A tryptophan on a strand of the target, flanked by arginines further along the chain and lying near helices that bear acidic and nonpolar side chains, marked the site studied here. The target was an antibiotic biosynthesis monooxygenase from Burkholderiales, and the binder was a 123-residue nanobody (VHH). Nothing was measured in the laboratory: all structures were predicted, and each effect was judged from the computed interface.

Target sequence: MQALVVEFRIYAPHIDAFAKAIVENARASREGEPGCRQFDVCRDPSDPSVFFLYELYDDEAAVQAHLQSPHFLQMNAATEDWVSAKTVWRRERIAP

Starting nanobody: QVQLVESGGGLAQAGGSLRLSCAASGRRISHLPMAWFRQPPGKEREFVAAGHAGDARTYYADSVKGRFTISRDNAKNTVYLQMNSLKPEDTAVYYCAAGEIFDGLRERDFHYWGQGTQVTVSS

Structure prediction before any mutation:
């Protein structure tokens, strides 16, 4: 399985709107993508501007399907100017 | 969507220099991994250089290492490829590319592509 490990930092005025947008993207991914197995949205409890995502996909093809999905593209378009920093790492999940 | 427009290609002499530019719109390049690929005449497109946003690391194909430098100007939303000590084998169409995943260096890891700019190096 392929994991995407994502961190966002959000400009303060947009934190609540971003949280709503990323939670909806997570729901759309879980419900609309056959290859999306898990999509966790986490916040840093000491810094409300920092979000951490753990996303799990069947394989690389499932990752590409997510990155080309309408809900992913729409989320990026809506949130681009709210994001001060973003990192996305791909990892192979070898266990539970 | 991301639109990418390359410029700065042209004719150079062996040993000369060129600087390619890639102007991006629709997304901030500070959020994206950015790369240069090239397609030599009659050959498949090949990786040249990459730089990742949030990580200052840069990556180069062995054939260009020490001669080419990738850089970016986030304020201008523009990526550059400085090409020094040019050789005839550097003749190719050069493409700017952007991806979503920071540690991807393969052609399929890049989802947005420019139309390319021709570089011709004569002996």
């Amino acid at each position: 399985m392929q994991a995407l490990v994502v961190e966002f930092r959000i400009y303060a005025p947009h934190i609540d709107a971003f949280a709503k947008a990323i939670v909806e993207n997570a729901r759309a991914s879980r419900e609309g993508e056959p290859g999306c197995r898990q999509f966790d949205v986490c916040r840093d409890p000491s810094d409300p501007s920092v979000f951490f995502l753990y996303e799990l996909y069947d394989d690389e093809a499932a990752v590409q399907a997510h990155l080309q999905s309408p809900h992913f593209l729409q989320m990026n378009a809506a949130t681009e100017d709210w994001v001060s920093a973003k990192t996305v790492w791909r990892r192979e999940r070898i266990a539970p | 969507q991301v639109q990418l427009v390359e410029s700065g290609g042209g004719l150079a002499q062996a040993g000369g220099s060129l600087r390619l530019s890639c102007a991006a719109s629709g997304r901030r390049i500070s959020h994206l991994p950015m790369a240069w690929f090239r397609q030599p005449p009659g050959k498949e497109r090949e990786f040249v250089a990459a730089g990742h946003a949030g990580d200052a690391r840069t990556y180069y194909a062995d054939s260009v290492k020490g001669r080419f430098t990738i850089s970016r100007d986030n304020a201008k939303n523009t990526v550059y490829l400085q090409m020094n000590s040019l050789k005839p084998e550097d003749t190719a169409v050069y493409y700017c590319a952007a991806g979503e995943i920071f540690d991807g260096l393969r052609e399929r890891d890049f989802h947005y592509w420019g139309q390319g700019t021709q570089v011709t190096v004569s002996s």

Residues were numbered sequentially along each chain, not by an antibody scheme. In the starting model, the binder's CDR1 lay against the target's E80, D81 and V83, while CDR3 spanned the strand from K86 to R91 and the helical residues E60, Q64, L67 and F72. Each design was built on, and compared with, the best so far, called the incumbent.

## Design 1: H31R and Y112M

H31R with Y112M was predicted to impair binding severely. In CDR1, H31 had packed against the target's E80 and V83, hydrogen bonding to E80 and the V83 backbone, whereas Y112 in CDR3 had only grazed the target's L73. The variant could not be placed with confidence, so its contacts were unknown, and the starting design remained the incumbent.

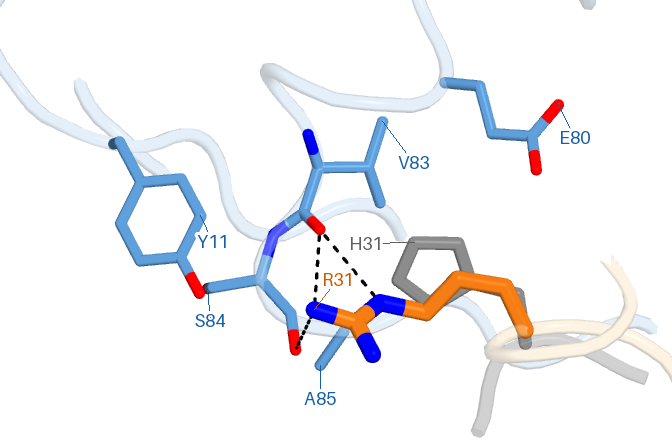
H31R near target E80, V83, S84 and A85, with the old side chain in gray, the new one in orange and target residues in blue. Here and below, any dashes link polar atoms that lie close in one sampled model; a bond that most other predictions lack is treated as absent in the text.

## Design 2: D103Y and D109S

D103Y with D109S was expected to weaken binding greatly. Both CDR3 aspartates had formed salt bridges, D103 with the target's R91 and D109 with its R90, and D103 had also rested on W89. No reliable pose emerged, plausibly because neutral side chains left those arginines without partners. The pair was discarded.

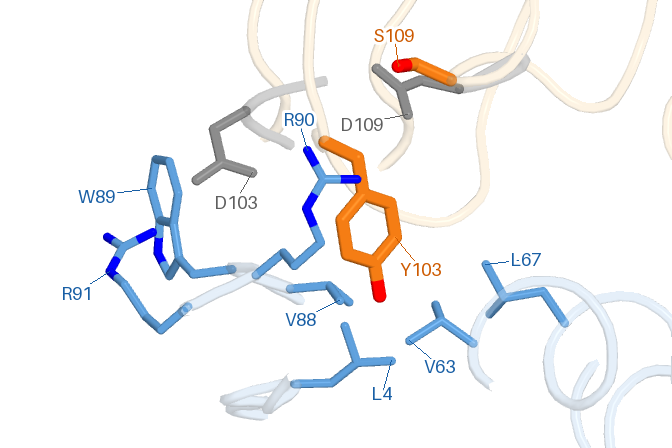
D103Y and D109S laid onto the earlier design's pose, near target W89, R90 and R91.

## Design 3: D103E

D103E was flagged for a large predicted loss of affinity. Glutamate preserved the charge and added just one methylene, yet the model no longer settled on a pose. The fit against the target's W89 and R91 therefore seemed to depend on aspartate's short reach as well as its charge. D103 was retained.

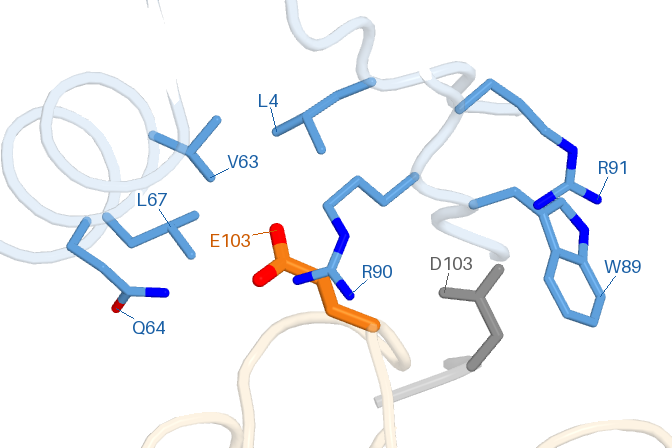
D103E laid onto the earlier design's pose, near target W89 and R91.

## Design 4: H31R

H31R alone was a probable major impairment in the model. Again no dependable pose was found, so the outcome of design 1 did not require Y112M. Arginine might have complemented the target's E80, but its long side chain perhaps could not fit where the compact imidazole met V83. H31 stayed.

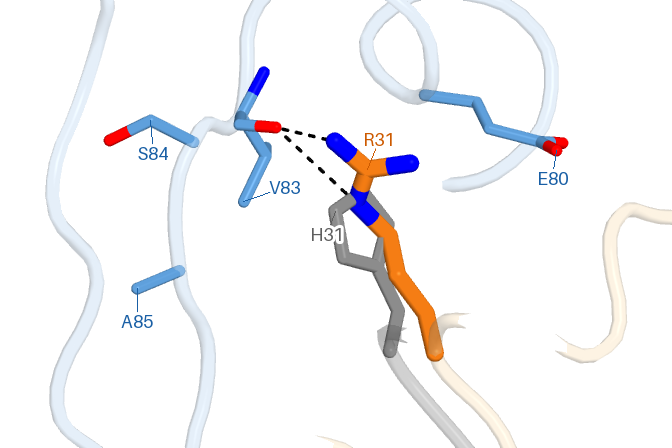
H31R beside target E80, V83, S84 and A85.

## Design 5: R28T and R106Q

R28T with R106Q was expected to weaken binding. In CDR1, T28 kept the packing and backbone hydrogen bond to the target's E80 but gave up the salt bridge to D81. In CDR3, Q106 made no lasting contact, shedding both the salt bridge to the target's E60 and a like-charge approach to R90. The lost charge pairing may have outweighed that relief, and neither substitution was kept.

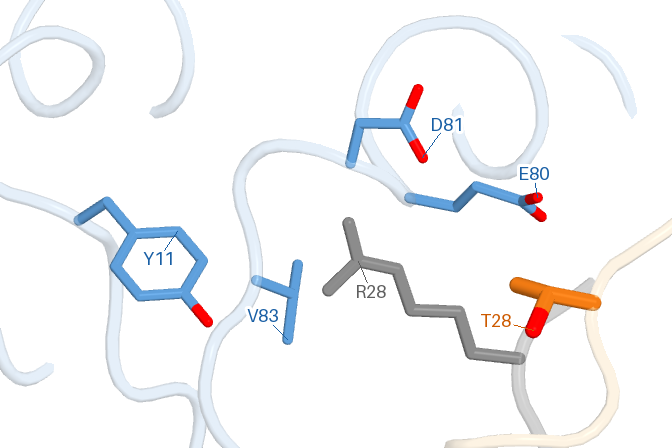
R28T near target E80 and D81.

## Design 6: R27N

R27N raised a flag for a possible loss of predicted affinity. R27 in CDR1 had lain on the target's N76 and E80 and formed a salt bridge with E80, although it also came close to the positive K86. The shorter, neutral asparagine gave no trustworthy pose, suggesting that arginine's contacts were worth the nearby repulsion. The incumbent stood.

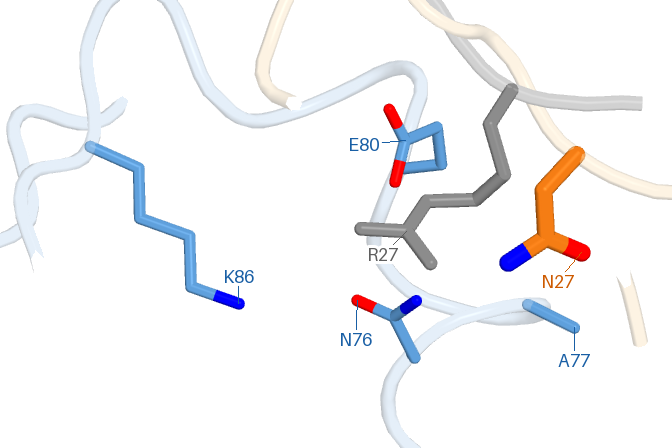
R27N near target N76, E80 and K86.

## Design 7: F102S

F102S was a probable improvement in the predicted interface. F102 in CDR3 had spread across the target's strand from K86 to W89. Serine packed on V88 alone, but preserved the backbone-to-backbone hydrogen bond there and added one from its hydroxyl to the V88 backbone. A strand's free polar groups apparently suited a small hydrogen-bonding residue better than a bulky ring. Although the binder's H31 lost its hydrogen bond to E80 and I101 its contact with the target's L4, this design became the incumbent.

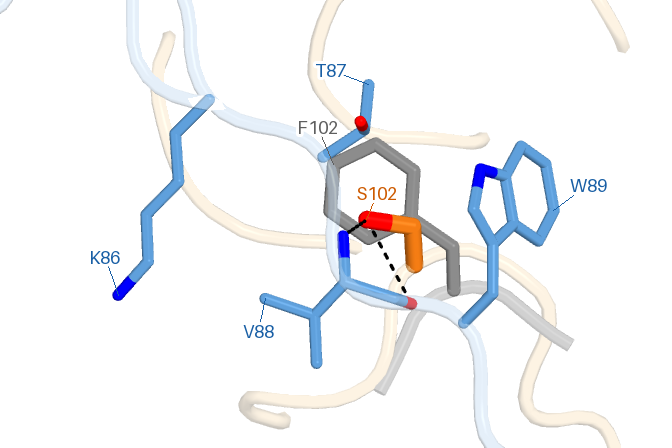
F102S against target K86, T87, V88 and W89.

## Design 8: S30R and H111Q

S30R with H111Q was expected to improve binding. S30 in CDR1 had made no persistent contact, whereas the longer R30 reached the backbone of the target's V83 with a hydrogen bond. In CDR3, Q111 maintained the histidine's hydrogen bond to the target's Q64 but packed on L67 instead of Q64. Either change could have accounted for the gain, and both were carried forward.

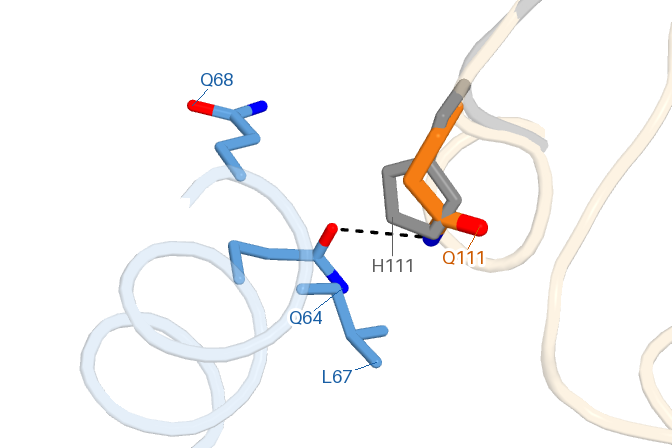
H111Q near target Q64 and L67.

## Design 9: R28T and R108E

R28T with R108E was flagged for a possible fall in computed affinity. T28 again forfeited the salt bridge to the target's D81. In CDR3, E108 kept the backbone hydrogen bond to Q64 but lost the arginine's packing and salt bridge with E60. An acid was presumably a poor neighbor for that glutamate, though the pair did not isolate this effect. The incumbent was unchanged.

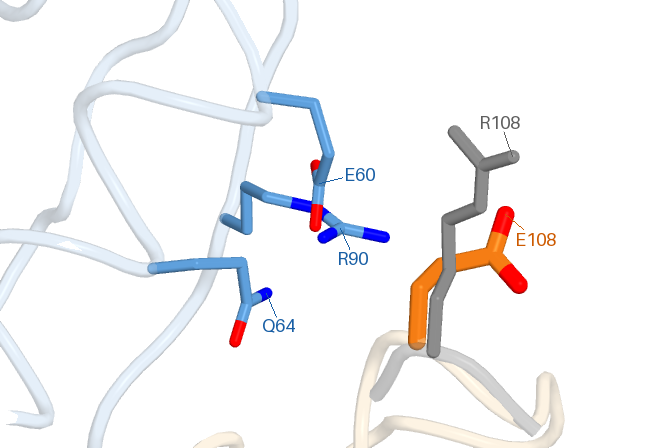
R108E near target E60, Q64 and R90.

## Design 10: R27I and E100L

R27I with E100L was computed to be a probable severe impairment. I27 only brushed the target's N76 and E80, and the salt bridge was gone. L100 in CDR3 rested on the target's L67 and F72, as the glutamate had, so its greater hydrophobicity brought no new partners. The result agreed with design 6 on the value of R27, but leucine could also have contributed. Both were dropped.

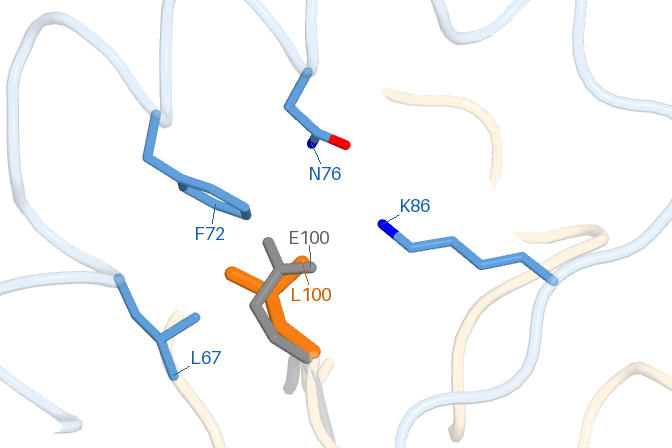
E100L near target L67 and F72.

## Design 11: E100L and D103S

E100L with D103S was expected to weaken binding sharply. Serine removed the charge that had paired with the target's R91, and the complex could not be modelled with confidence. This fitted the earlier sensitivity of binder position 103, although the leucine's share was unknown. The incumbent was retained.

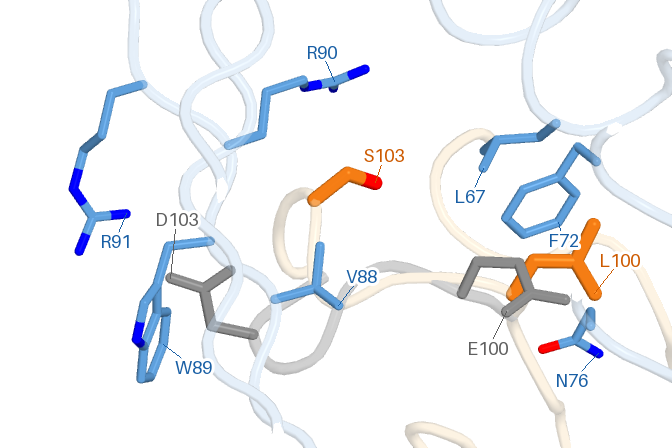
E100L and D103S near target L67, F72, W89 and R91.

## Design 12: R27L and R108N

R27L with R108N drew a flag for a predicted reduction in affinity. L27 had no stable contact where arginine had engaged the target's N76 and E80, and N108 left E60, holding only the backbone hydrogen bond to Q64. A new hydrogen bond from the binder's E100 to N76 apparently did not compensate for losses in both loops, and the pair was set aside.

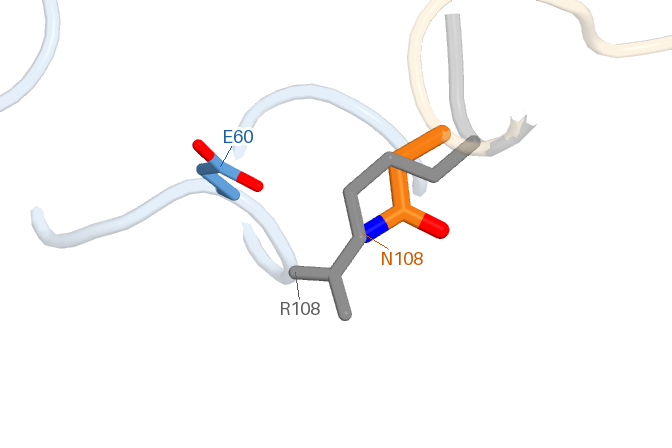
R108N near target E60.

## Design 13: E100F and R106E

E100F with R106E was a probable impairment of modelled binding. F100 covered the target's L67 and F72 and extended to L73, a reasonable match for an aromatic ring. E106, however, lost the salt bridge to E60 and found no other partner. Together with design 5, this suggested that R106 mattered and that its loss could have masked a benefit from the ring. Neither substitution was adopted.

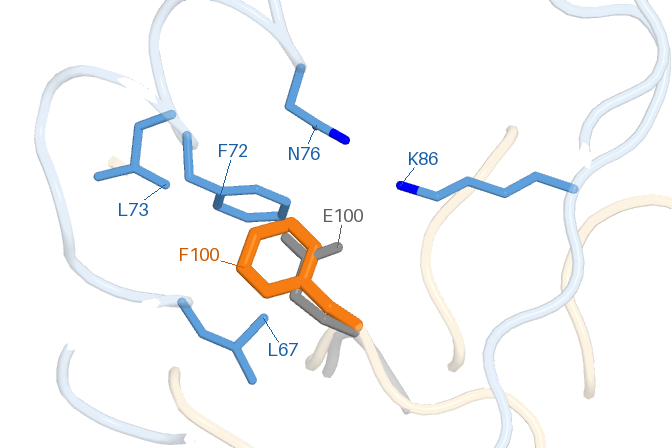
E100F near target L67, F72 and L73.

## Design 14: R108M

R108M was expected to leave binding about as it was. Methionine could not form the salt bridge with the target's E60, but it still packed on that residue and kept the backbone hydrogen bond to Q64. A long side chain thus seemed sufficient here without a positive charge, consistent with the lost packing of E108 and N108. With no clear gain, R108 remained.

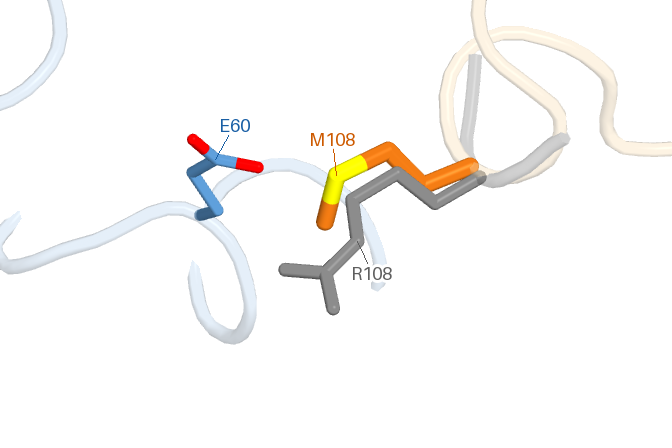
R108M against target E60.

## Design 15: R30W and E100L

R30W with E100L was flagged for a steep drop in predicted affinity. W30 lost the hydrogen bond to the target's V83 backbone and made no regular contact, while L100 again sat on L67 and F72. These contacts hardly explained so large a decline. Every design containing E100L had fared much worse, but always alongside a second substitution. The incumbent held.

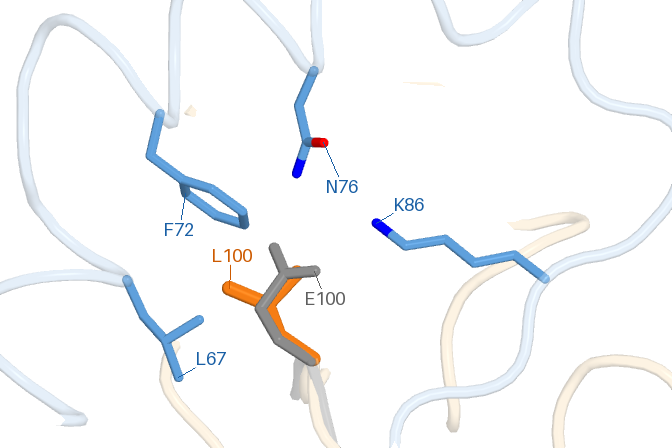
E100L beside target L67 and F72.

## Design 16: R28T

R28T alone was probably neutral for predicted binding. Threonine preserved the packing and backbone hydrogen bond at the target's E80, and the salt bridge to D81 appeared dispensable. This pointed to R108E as the main liability in design 9 and, less directly because the incumbent had since changed, to R106Q in design 5. R28 was left in place.

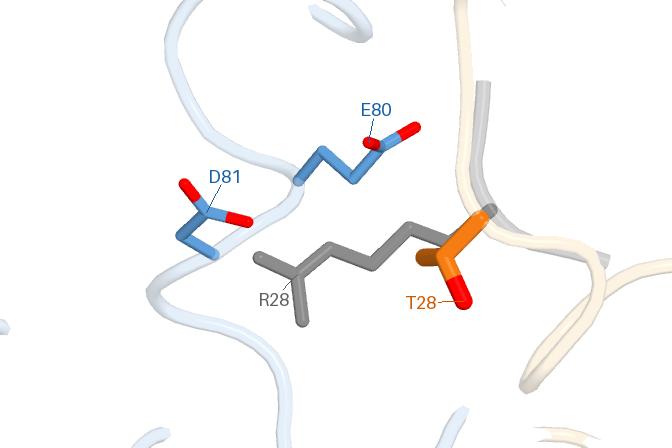
R28T beside target E80 and D81.

## Design 17: P33N and E100Y

P33N with E100Y was expected to improve binding. Neither proline nor asparagine at CDR1 position 33 touched the target consistently, and Y100 packed on the same L67 and F72 as the glutamate. Elsewhere, the binder's H31 gained packing on A85 and R28 lost its backbone hydrogen bond to E80. Tyrosine may have suited the nonpolar patch better, or removing proline may have relaxed CDR1, but the contacts did not settle this. Both substitutions were kept.

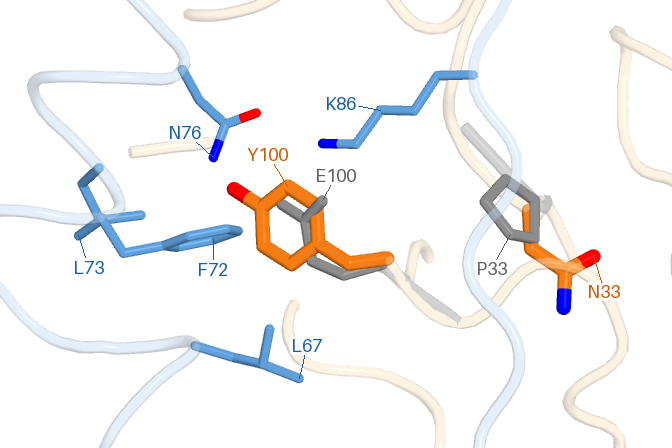
E100Y and P33N, with target L67, F72 and L73.

## The final design

Design 17 was the best overall. It carried S30R, P33N, E100Y, F102S and H111Q, had a confidently modelled interface and was predicted to bind far better than the starting nanobody.

Final nanobody: QVQLVESGGGLAQAGGSLRLSCAASGRRIRHLNMAWFRQPPGKEREFVAAGHAGDARTYYADSVKGRFTISRDNAKNTVYLQMNSLKPEDTAVYYCAAGYISDGLRERDFQYWGQGTQVTVSS

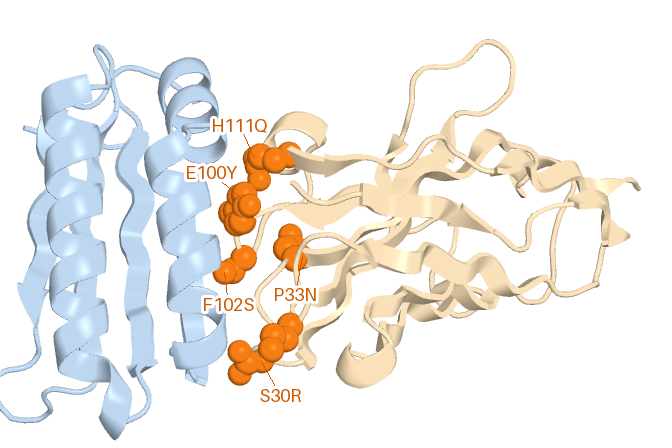
The whole final complex, with the target in pale blue, the binder in pale orange and side chains that differ from the start as orange spheres.

## What the predictions favored

Along the target's strand, the predictions favored a small hydroxyl side chain at binder position 102, bonded to the V88 backbone, and aspartate specifically at 103, against W89 and R91. D109 paired with the target's R90 but was never varied alone. In CDR1, they favored arginine at 27 for the target's E80 and histidine at 31 against V83.

Near the target's E60, the preferred arrangement was arginine at binder position 106 and a long side chain, arginine or methionine, at 108. Tyrosine at 100 over L67 and F72, arginine at 30 reaching the V83 backbone, glutamine at 111 beside Q64 and asparagine at 33 were supported only as members of pairs. Position 28 tolerated threonine.

The predictions argued against replacing R27, H31 or D103, even with a side chain of like charge in the last case, and against putting acids near the target's E60. Leucine at 100 was also best avoided, although its own effect was never isolated.